# Swaps on a Minibinder for a Bacterial Single-Stranded DNA-Binding Protein

The target is the single-stranded DNA-binding protein from Streptomycetaceae.

Target sequence: MGETLVTIVGNVATQPELKQTSTGVPVTRFRLATTERRYDRSEERWSDGHTSFYTVWAWRTLGENVAGSVGIGEPLVVQGRLRVHEREDKGQSFVSASIDAVAVGHDMSRGTSAFRRVLKARADLVDPLPDPSPPAKAQAKSTKADAQEPQPPAKERELVPS

Starting minibinder, the first template: SREYYAELFKKHKSGTEEALEALKEAAKKAMRNGDYEGIQMIFKFMAKNYSEENRDKFFDLFQ

The predicted pose of the binder on its target:
């Protein structure tokens, strides 16, 4: 343990689309818009404050499930590892926040959801992926992990009974 | 209201940075108000009228 684990609640701002890295690892990327709650001293009440956008990366089976389940505007709860990095565009520096998602779900305080179990894809429908990149060590070296294809995070494979 | 969003989108179909700025302010207002239908309408409109690259720049500057 030494990672920054966060839970972020917000709305999907871009369409999650399933893609593969150069080594064939499934990944889904999308933006999540969040608004903090701020206490307004002059009116002595809570109100919405600053809005932030996070880049969410969902890898492997989680990414496949997110891309098949989640659309723009939907309310989500995302738990994952926070990464903050600096990027440059046209000579200006920006601070970007990314989350390597561990879990993603619909925010049921904002609506309902219909759960479906995912059946594992058969090998004759989808070729086995190439061996995934080595775990976190290779990923820790990605200094251009700006919203672009970062290395998959280190984690154990999900086991899906089927 | 639906009329508000219809007029907003009609005014801002140009795909310019000025239009994108207006849409981000409308999104902030919709999120403040809990207007979830409006939130979806705005982000879907942005997806239709702006490239992923332009939206990424917008989202990073919005922070």
């Amino acid at each position: 343990m030494g990672e920054t684990l966060v839970t972020i609640v917000g709305n999907v701002a871009t369409q999650p689309e399933l893609k593969q890295t150069s080594t064939g690892v499934p990944v889904t990327r999308f933006r999540l818009a969040t608004t903090e709650r701020r206490y307004d001293r002059s009116e002595e009440r809570w109100s919405d404050g600053h809005t932030s956008f996070y880049t969410v990366w969902a890898w492997r089976t989680l990414g496949e499930n997110v891309a098949g389940s989640v659309g723009i505007g939907e309310p989500l709860v995302v738990q994952g590892r926070l990464r903050v990095h600096e990027r440059e565009d046209k000579g200006q520096s920006f601070v970007s926040a990314s989350i390597d998602a561990v879990a993603v779900g619909h925010d049921m305080s904002r609506g309902t959801s219909a759960f479906r179990r995912v059946l594992k894809a058969r090998a004759d429908l989808v070729d086995p992926l190439p061996d995934p990149s080595p775990p976190a060590k290779a990923q820790a070296k990605s200094t251009k992990a700006d919203a672009q294809e970062p290395q998959p995070p280190a984690k154990e494979r999900e086991l899906v009974p089927s | 209201s639906r009329e508000y969003y219809a007029e907003l989108f009609k005014k801002h179909k140009s795909g310019t940075e000025e239009a994108l700025e207006a849409l981000k302010e409308a999104a902030k207002k919709a999120m403040r108000n809990g207007d979830y239908e409006g939130i979806q309408m705005i982000f879907k409109f942005m997806a239709k009228n702006y490239s992923e690259e332009n939206r990424d720049k917008f989202f990073d500057l919005f922070q």

All structures and outcomes here are computed by a model; none is measured.

## Helix 2 and the acid near the end of helix 4

What happens to the template when Lys28Leu on helix 2 is paired with Asp60Ala on helix 4?

The mutant underperforms the template in silico, so the template stays. In the template, the binder's Asp60 forms salt bridges with the target's Arg31 and Arg87 and a hydrogen bond to Ser96, while Lys28 only grazes Thr51. The model finds no dependable placement for the mutant, so its new contacts can't be read. A likely factor is that alanine has no charge to offer two arginines, though the swaps aren't separated.

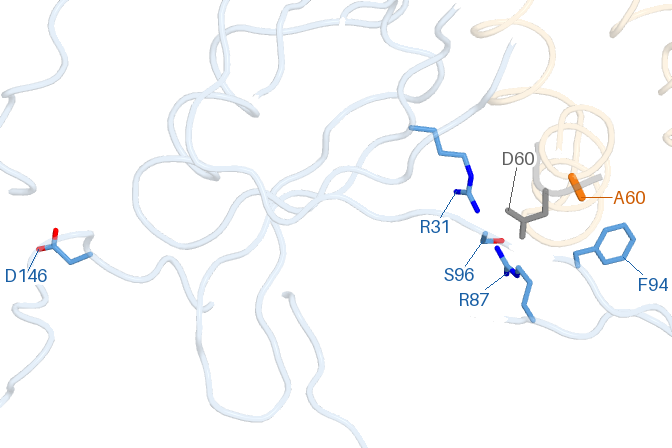
Close-up of Asp60Ala, old side chain gray and new one orange, with the target's Arg31, Arg87, Phe94 and Ser96 among the residues in blue. Throughout, dashed lines are the polar contacts of just the one model drawn; the description keeps to bonds found in a majority of the models.

Return to the template and make three swaps, Gln40Arg + Asp56Glu + Lys57Arg, on helices 3 and 4. How does this mutant compare?

It outperforms the template by a wide margin in silico and becomes the new template. The contacts don't explain why. Gln40 gives up a hydrogen bond to the backbone of the target's Ile72, and Arg40 only skims Ile72 and Gly73. Position 56 keeps its salt bridge with Arg31 but loses the one with Arg29, and residue 57 loses its light touch on Arg87 and Asp89. Nearby, the binder's Asp60 keeps Arg87, loses Arg31 and Ser96, and now rests on Phe94, close to the like-charged Asp89. The three swaps share the credit.

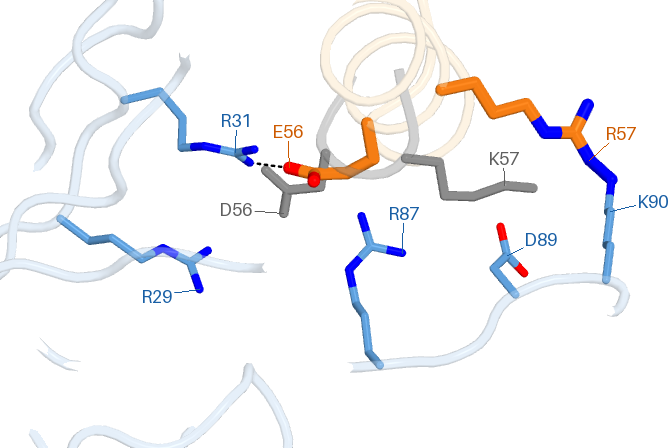
Close-up of Asp56Glu and Lys57Arg with the target's Arg29, Arg31, Arg87, Asp89 and Lys90.

Would Glu25Lys + Lys28Leu + Asp60Ser improve on that?

No: this mutant underperforms heavily in silico, and the template is kept. Ser60 has no steady target contact, where Asp60 had its salt bridge with Arg87 and its packing on Phe94. Serine is polar but uncharged, which probably costs the arginine its partner. Residues 25 and 28 do little before or after, but three contacts vanish elsewhere: Arg32 with Asp48, Glu52 with Arg29, and the Gln63 side chain with the backbone of Val95.

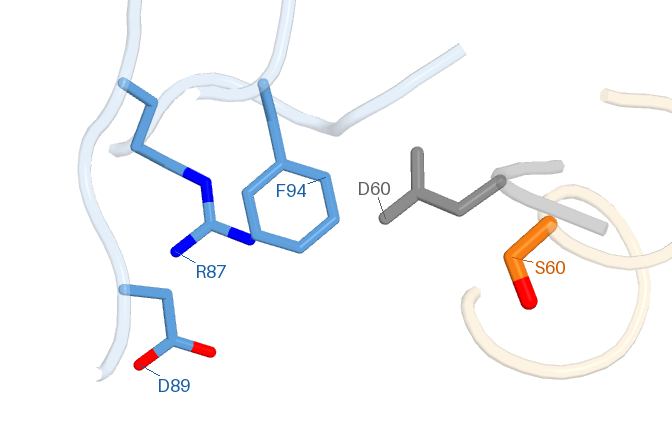
Close-up of Asp60Ser with the target's Arg87, Asp89 and Phe94.

## The hydrophobic face of helix 3

Suppose Phe43Met on helix 3 is combined with Phe58Trp + Asp60Ser on helix 4. What does the model predict?

The mutant falls far behind the template in silico and isn't carried forward. Phe43 sits against the target's Ala13, Ala33 and Phe53; Met43 keeps Ala13 and picks up Ile72, but loses the other two. Trp58 loses a faint touch on Phe53, and Ser60 merely brushes Phe94. Ile39 and Arg40 gain packing on Gly73 and Ile72, while Gln63 loses Val95. One plausible contributor is the loss of an aromatic ring beside Phe53, but the swaps can't be told apart.

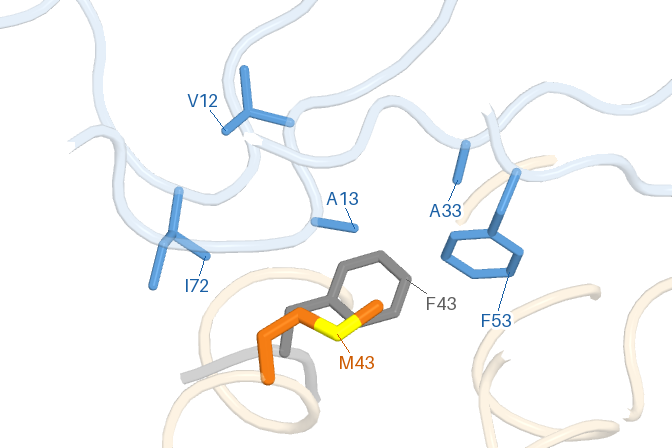
Close-up of Phe43Met with the target's Val12, Ala13, Ala33, Phe53 and Ile72.

What if Ile39Val + Arg40Gln on helix 3 go in with Glu53Met on helix 4?

In silico the mutant underperforms by a large margin, leaving the template in place. Ile39 packs on the target's Asn11, Arg40 lightly meets Ile72 and Gly73, and Glu53 comes near Lys90. No trustworthy pose emerges for the mutant. Valine is smaller than isoleucine and methionine can't pair with a lysine, so either change might hurt. Arg40Gln also undoes an earlier swap, but its own effect stays hidden.

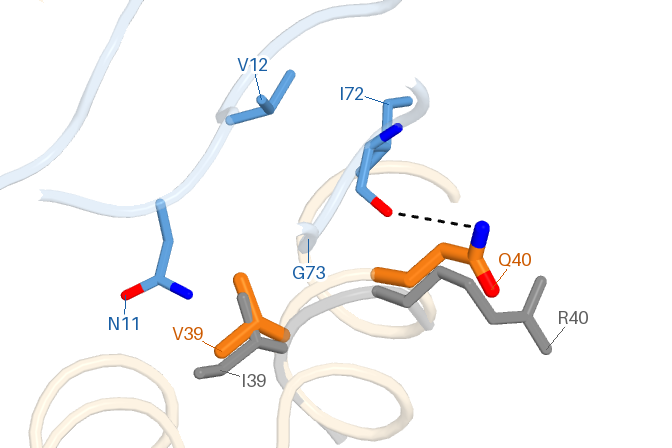
Close-up of Arg40Gln and Ile39Val with the target's Asn11, Val12, Ile72 and Gly73.

Can two valines, Phe43Val + Lys44Val, serve side by side on helix 3?

Predicted performance drops sharply below the template, which remains. Before the swaps, Phe43 covers Ala13, Ala33 and Phe53, and Lys44 lies on Ile72. Afterwards the model commits to no pose. Valine is hydrophobic but much smaller than phenylalanine, so it probably leaves that patch underfilled; what Lys44Val adds is unknown.

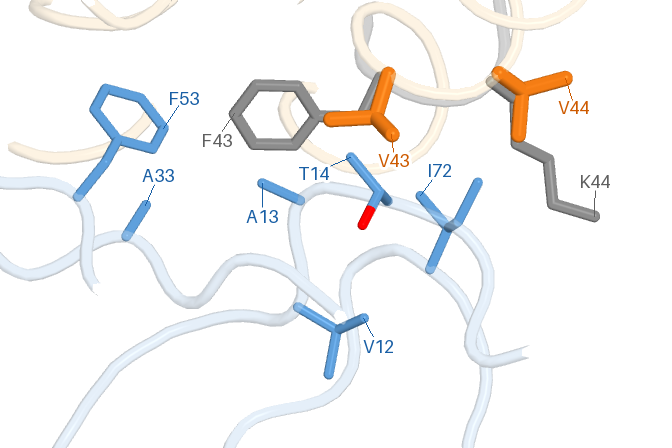
Close-up of Phe43Val and Lys44Val, laid onto the earlier design's pose, with the target's Val12, Ala13, Thr14, Ala33, Phe53 and Ile72.

## Charge across the three helices

How does the template respond to Lys28Glu + Lys44Glu + Glu52Pro, one swap on each of helices 2, 3 and 4?

This mutant outperforms it in silico and takes over as the template. Glu44 still packs on the target's Ile72, as Lys44 did, and Glu28 keeps a slight touch on Thr51. Pro52 gives up the salt bridge with Arg29; Arg32 also loses Asp48, and Phe59 loses Ala13. On contacts alone the mutant looks poorer, so the gain is unexplained and belongs to the trio.

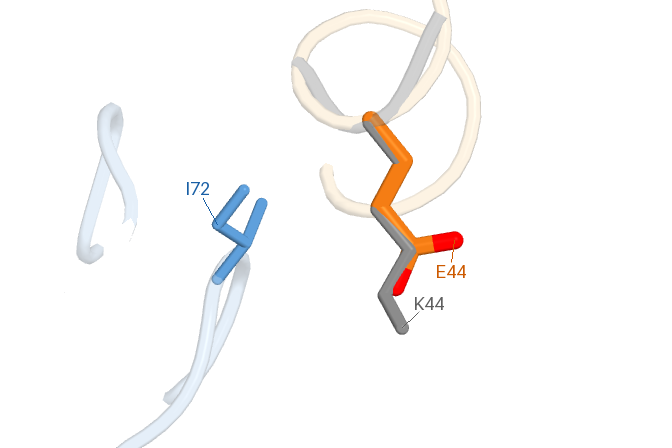
Close-up of Lys44Glu with the target's Ile72.

## Phenylalanines 43 and 58

Now a lone swap, Phe43Leu. Is another hydrophobic side chain enough?

Apparently not: the mutant underperforms strongly in silico, and the template holds. Phe43 packs on the target's Ala13, Ala33 and Phe53, whereas the leucine mutant gets no reliable pose. With nothing else changed, the predicted loss belongs to this swap. Leucine is hydrophobic but smaller and lacks a ring, which may be what the patch misses.

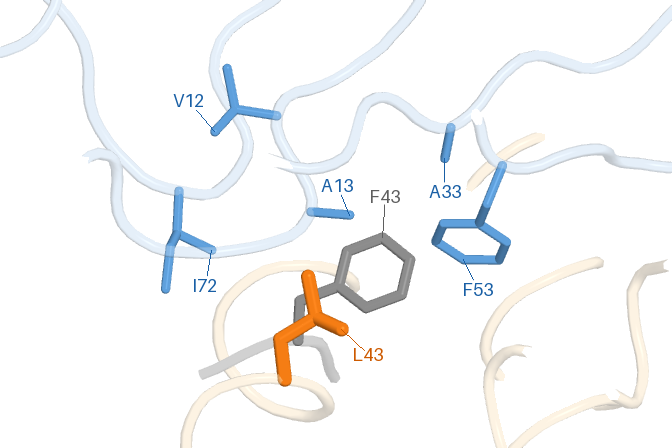
Close-up of Phe43Leu with the target's Val12, Ala13, Ala33, Phe53 and Ile72.

Does a ring alone suffice? Try Phe43His + Phe58His.

The pair ranks far below the template in silico, so nothing changes. Both phenylalanines pack on the target's Phe53, and Phe43 also covers Ala13 and Ala33. The model can't place the mutant with confidence. Histidine is aromatic but polar, a probable mismatch for these hydrophobic neighbors, though the two positions aren't tested apart.

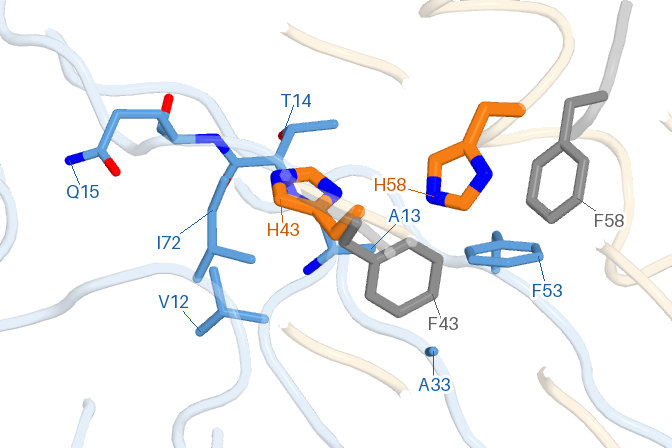
Close-up of Phe43His and Phe58His, laid onto the earlier design's pose, with the target's Val12, Ala13, Thr14, Gln15, Ala33, Phe53 and Ile72.

## Acid length on helices 3 and 4

Asp60Glu keeps the charge and lengthens the side chain. Is that a harmless swap?

The model says otherwise: the mutant underperforms by a wide margin, and the template survives. Glu60 still packs on the target's Phe94 and still sits near Asp89, but the salt bridge with Arg87 is gone. Met31 gains packing on Thr51, without rescuing the mutant. Since this swap stands alone, the result suggests that acid length matters here as well as charge.

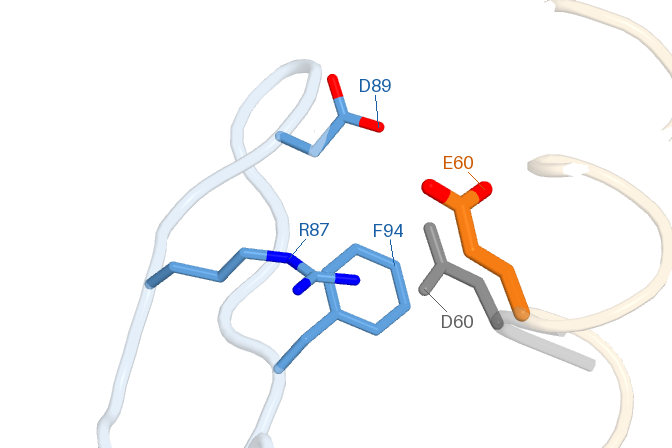
Close-up of Asp60Glu with the target's Arg87, Asp89 and Phe94.

Then shorten two acids at once, Glu44Asp + Glu56Asp. What follows?

A large predicted drop, so the template is retained. Asp44 only grazes the target's Ile72, where Glu44 packed on it. Asp56 holds on to its salt bridge with Arg31, and Phe59 even gains Ala13. The shorter reach at position 44 may contribute, but the pair can't be split.

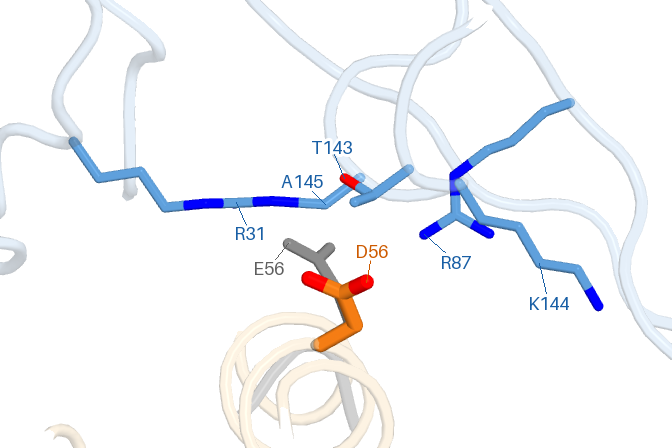
Close-up of Glu56Asp with the target's Arg31, Arg87, Thr143, Lys144 and Ala145.

## Away from the contact surface

Can residues without steady target contacts matter? Consider Met46Leu on helix 3 + Arg55Gln on helix 4.

Here the mutant outperforms the template in silico and replaces it. Neither residue contacts the target steadily before or after, so any benefit is presumably indirect. Elsewhere, the binder's Glu28 side chain gains a hydrogen bond to the backbone of Thr51, and Glu53 gains a salt bridge with Lys90. Which swap matters more is unresolved.

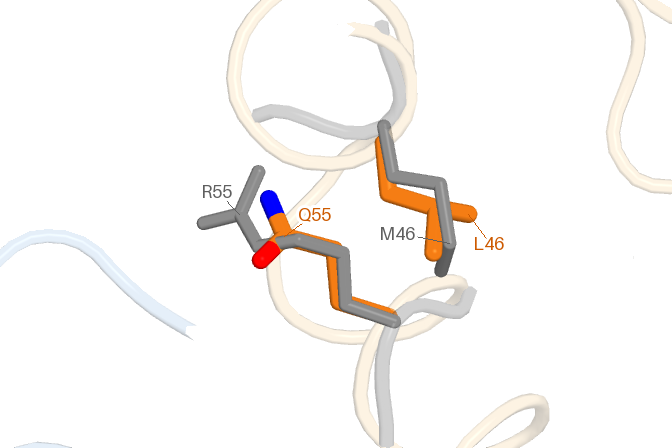
Close-up of Met46Leu and Arg55Gln, with no target residue close enough to be drawn.

## Helices 3 and 4 together

What does Tyr36Asn + Phe43Leu + Asp60Met do to the new template?

It underperforms badly in silico and is set aside. Tyr36 packs on the target's Gly73, Phe43 on Ala13, Ala33 and Phe53, and Asp60 pairs with Arg87 while resting on Phe94. The mutant has no dependable pose. Methionine can't replace the acid's charge, a likely part of the problem, while Phe43Leu already did poorly alone.

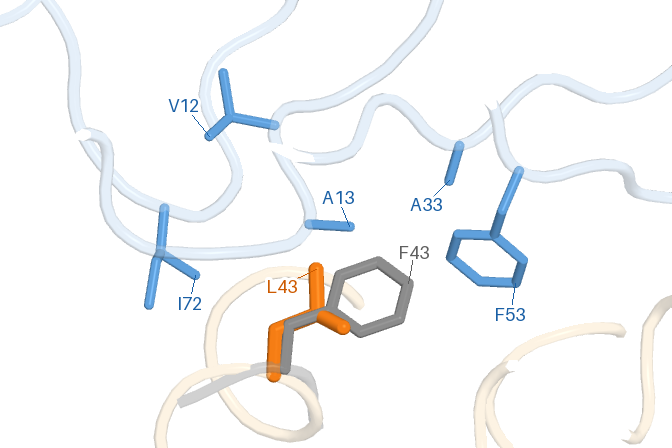
Close-up of Phe43Leu with the target's Val12, Ala13, Ala33, Phe53 and Ile72.

And three hydrophobic-for-hydrophobic swaps, Ile39Leu + Ala47Val + Phe58Leu?

The mutant trails far behind in silico; the template stays put. Ile39 packs on the target's Asn11, while Ala47 and Phe58 lightly touch Ile72 and Phe53. Again no pose can be trusted. These swaps preserve hydrophobicity but alter size and shape, which may be enough to disturb the fit, though none can be singled out.

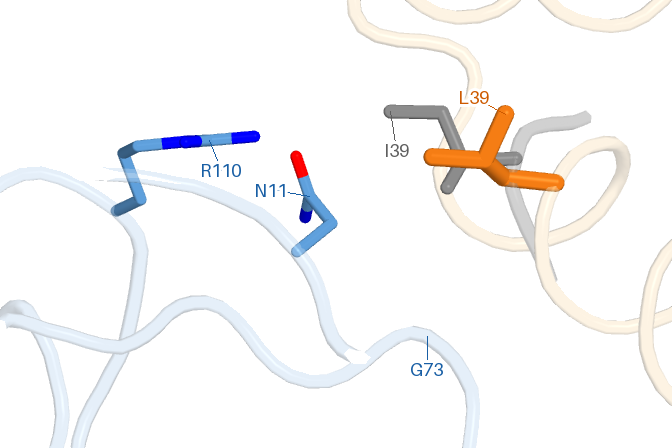
Close-up of Ile39Leu with the target's Asn11, Gly73 and Arg110.

## Helix 2 beside the central patch

Ala27 on helix 2 has no steady target contact. What does Ala27Leu change?

The swap outperforms in silico, and the mutant becomes the template. Leu27 reaches the target's Phe53, if only lightly, so added hydrophobic bulk may help. Around it, Tyr36 gains Pro75 and Arg40 gains Gly73, while Met31 gives up Asn11. As a single swap, it owns the predicted gain.

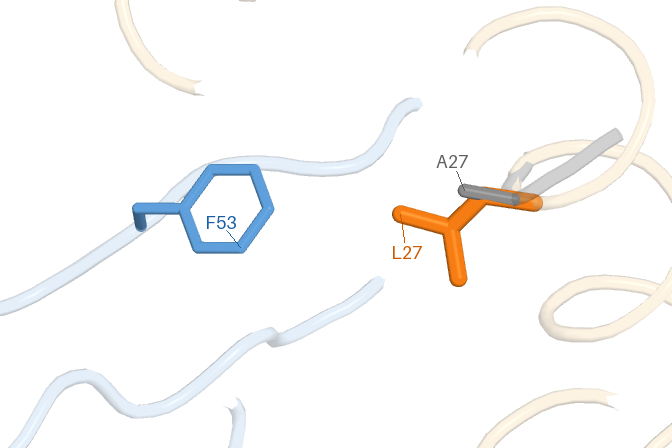
Close-up of Ala27Leu with the target's Phe53.

Finally, does a larger ring work at position 43? Test Phe43Tyr + Asp60His.

The mutant underperforms by a large margin in silico, and the template remains. Tyr43 packs on the target's Val12, Ala13, Phe53 and Ile72 but leaves Ala33. His60 keeps Phe94 and loses the salt bridge with Arg87. Met31 loses Ala33 and Thr34, and Tyr36 loses Pro75. Tyrosine's added hydroxyl may suit this hydrophobic patch poorly, but the histidine could be equally to blame.

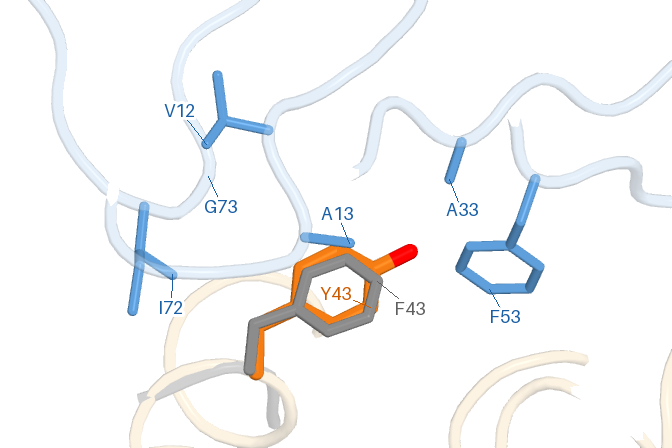
Close-up of Phe43Tyr with the target's Val12, Ala13, Ala33, Phe53, Ile72 and Gly73.

## The whole interface

The overall best is the mutant that gained Ala27Leu, far ahead of the starting design in silico and with a confident predicted pose.

Best design: SREYYAELFKKHKSGTEEALEALKEALEKAMRNGDYEGIRMIFEFLAKNYSPENQERFFDLFQ

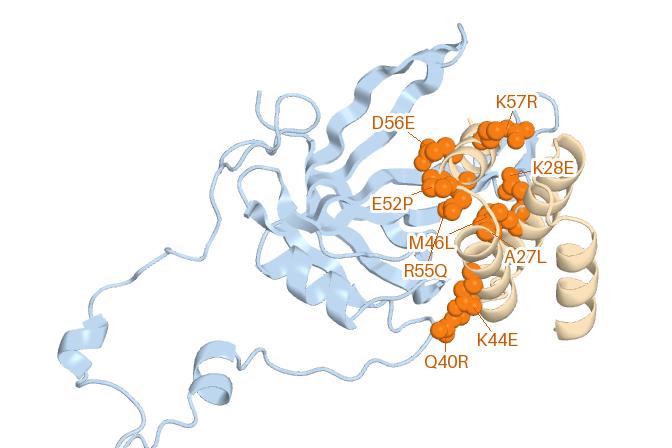
The whole final complex, target pale blue and binder pale orange, with side chains that differ from the start as orange spheres.

What does this target want from a binder? The predictions favor a large, nonpolar aromatic at position 43, against the target's Ala13, Ala33 and Phe53. Leucine fails there alone; valine, methionine, histidine and tyrosine fail in company. Position 60 favors aspartate, facing Arg87 and Phe94. Glutamate does poorly by itself, and alanine, serine, methionine and histidine appear only in losing combinations.

With less certainty, the predictions favor keeping Ile39 near Asn11 and Phe58 near Phe53, since every mutant altering them loses, always with other swaps present. Glutamate at 44 and 56, by Ile72 and Arg31, belongs to winning groups, and shortening both together is costly. Leucine at 27 is the clearest single gain. Phe59 and Phe62 also pack on Phe53, but no swap tests them.

What to avoid, then, is trimming or adding polarity to the ring at 43, and removing or lengthening the acid at 60. Contact tallies also deserve caution: two of the winning mutants lose visible contacts without a clear explanation.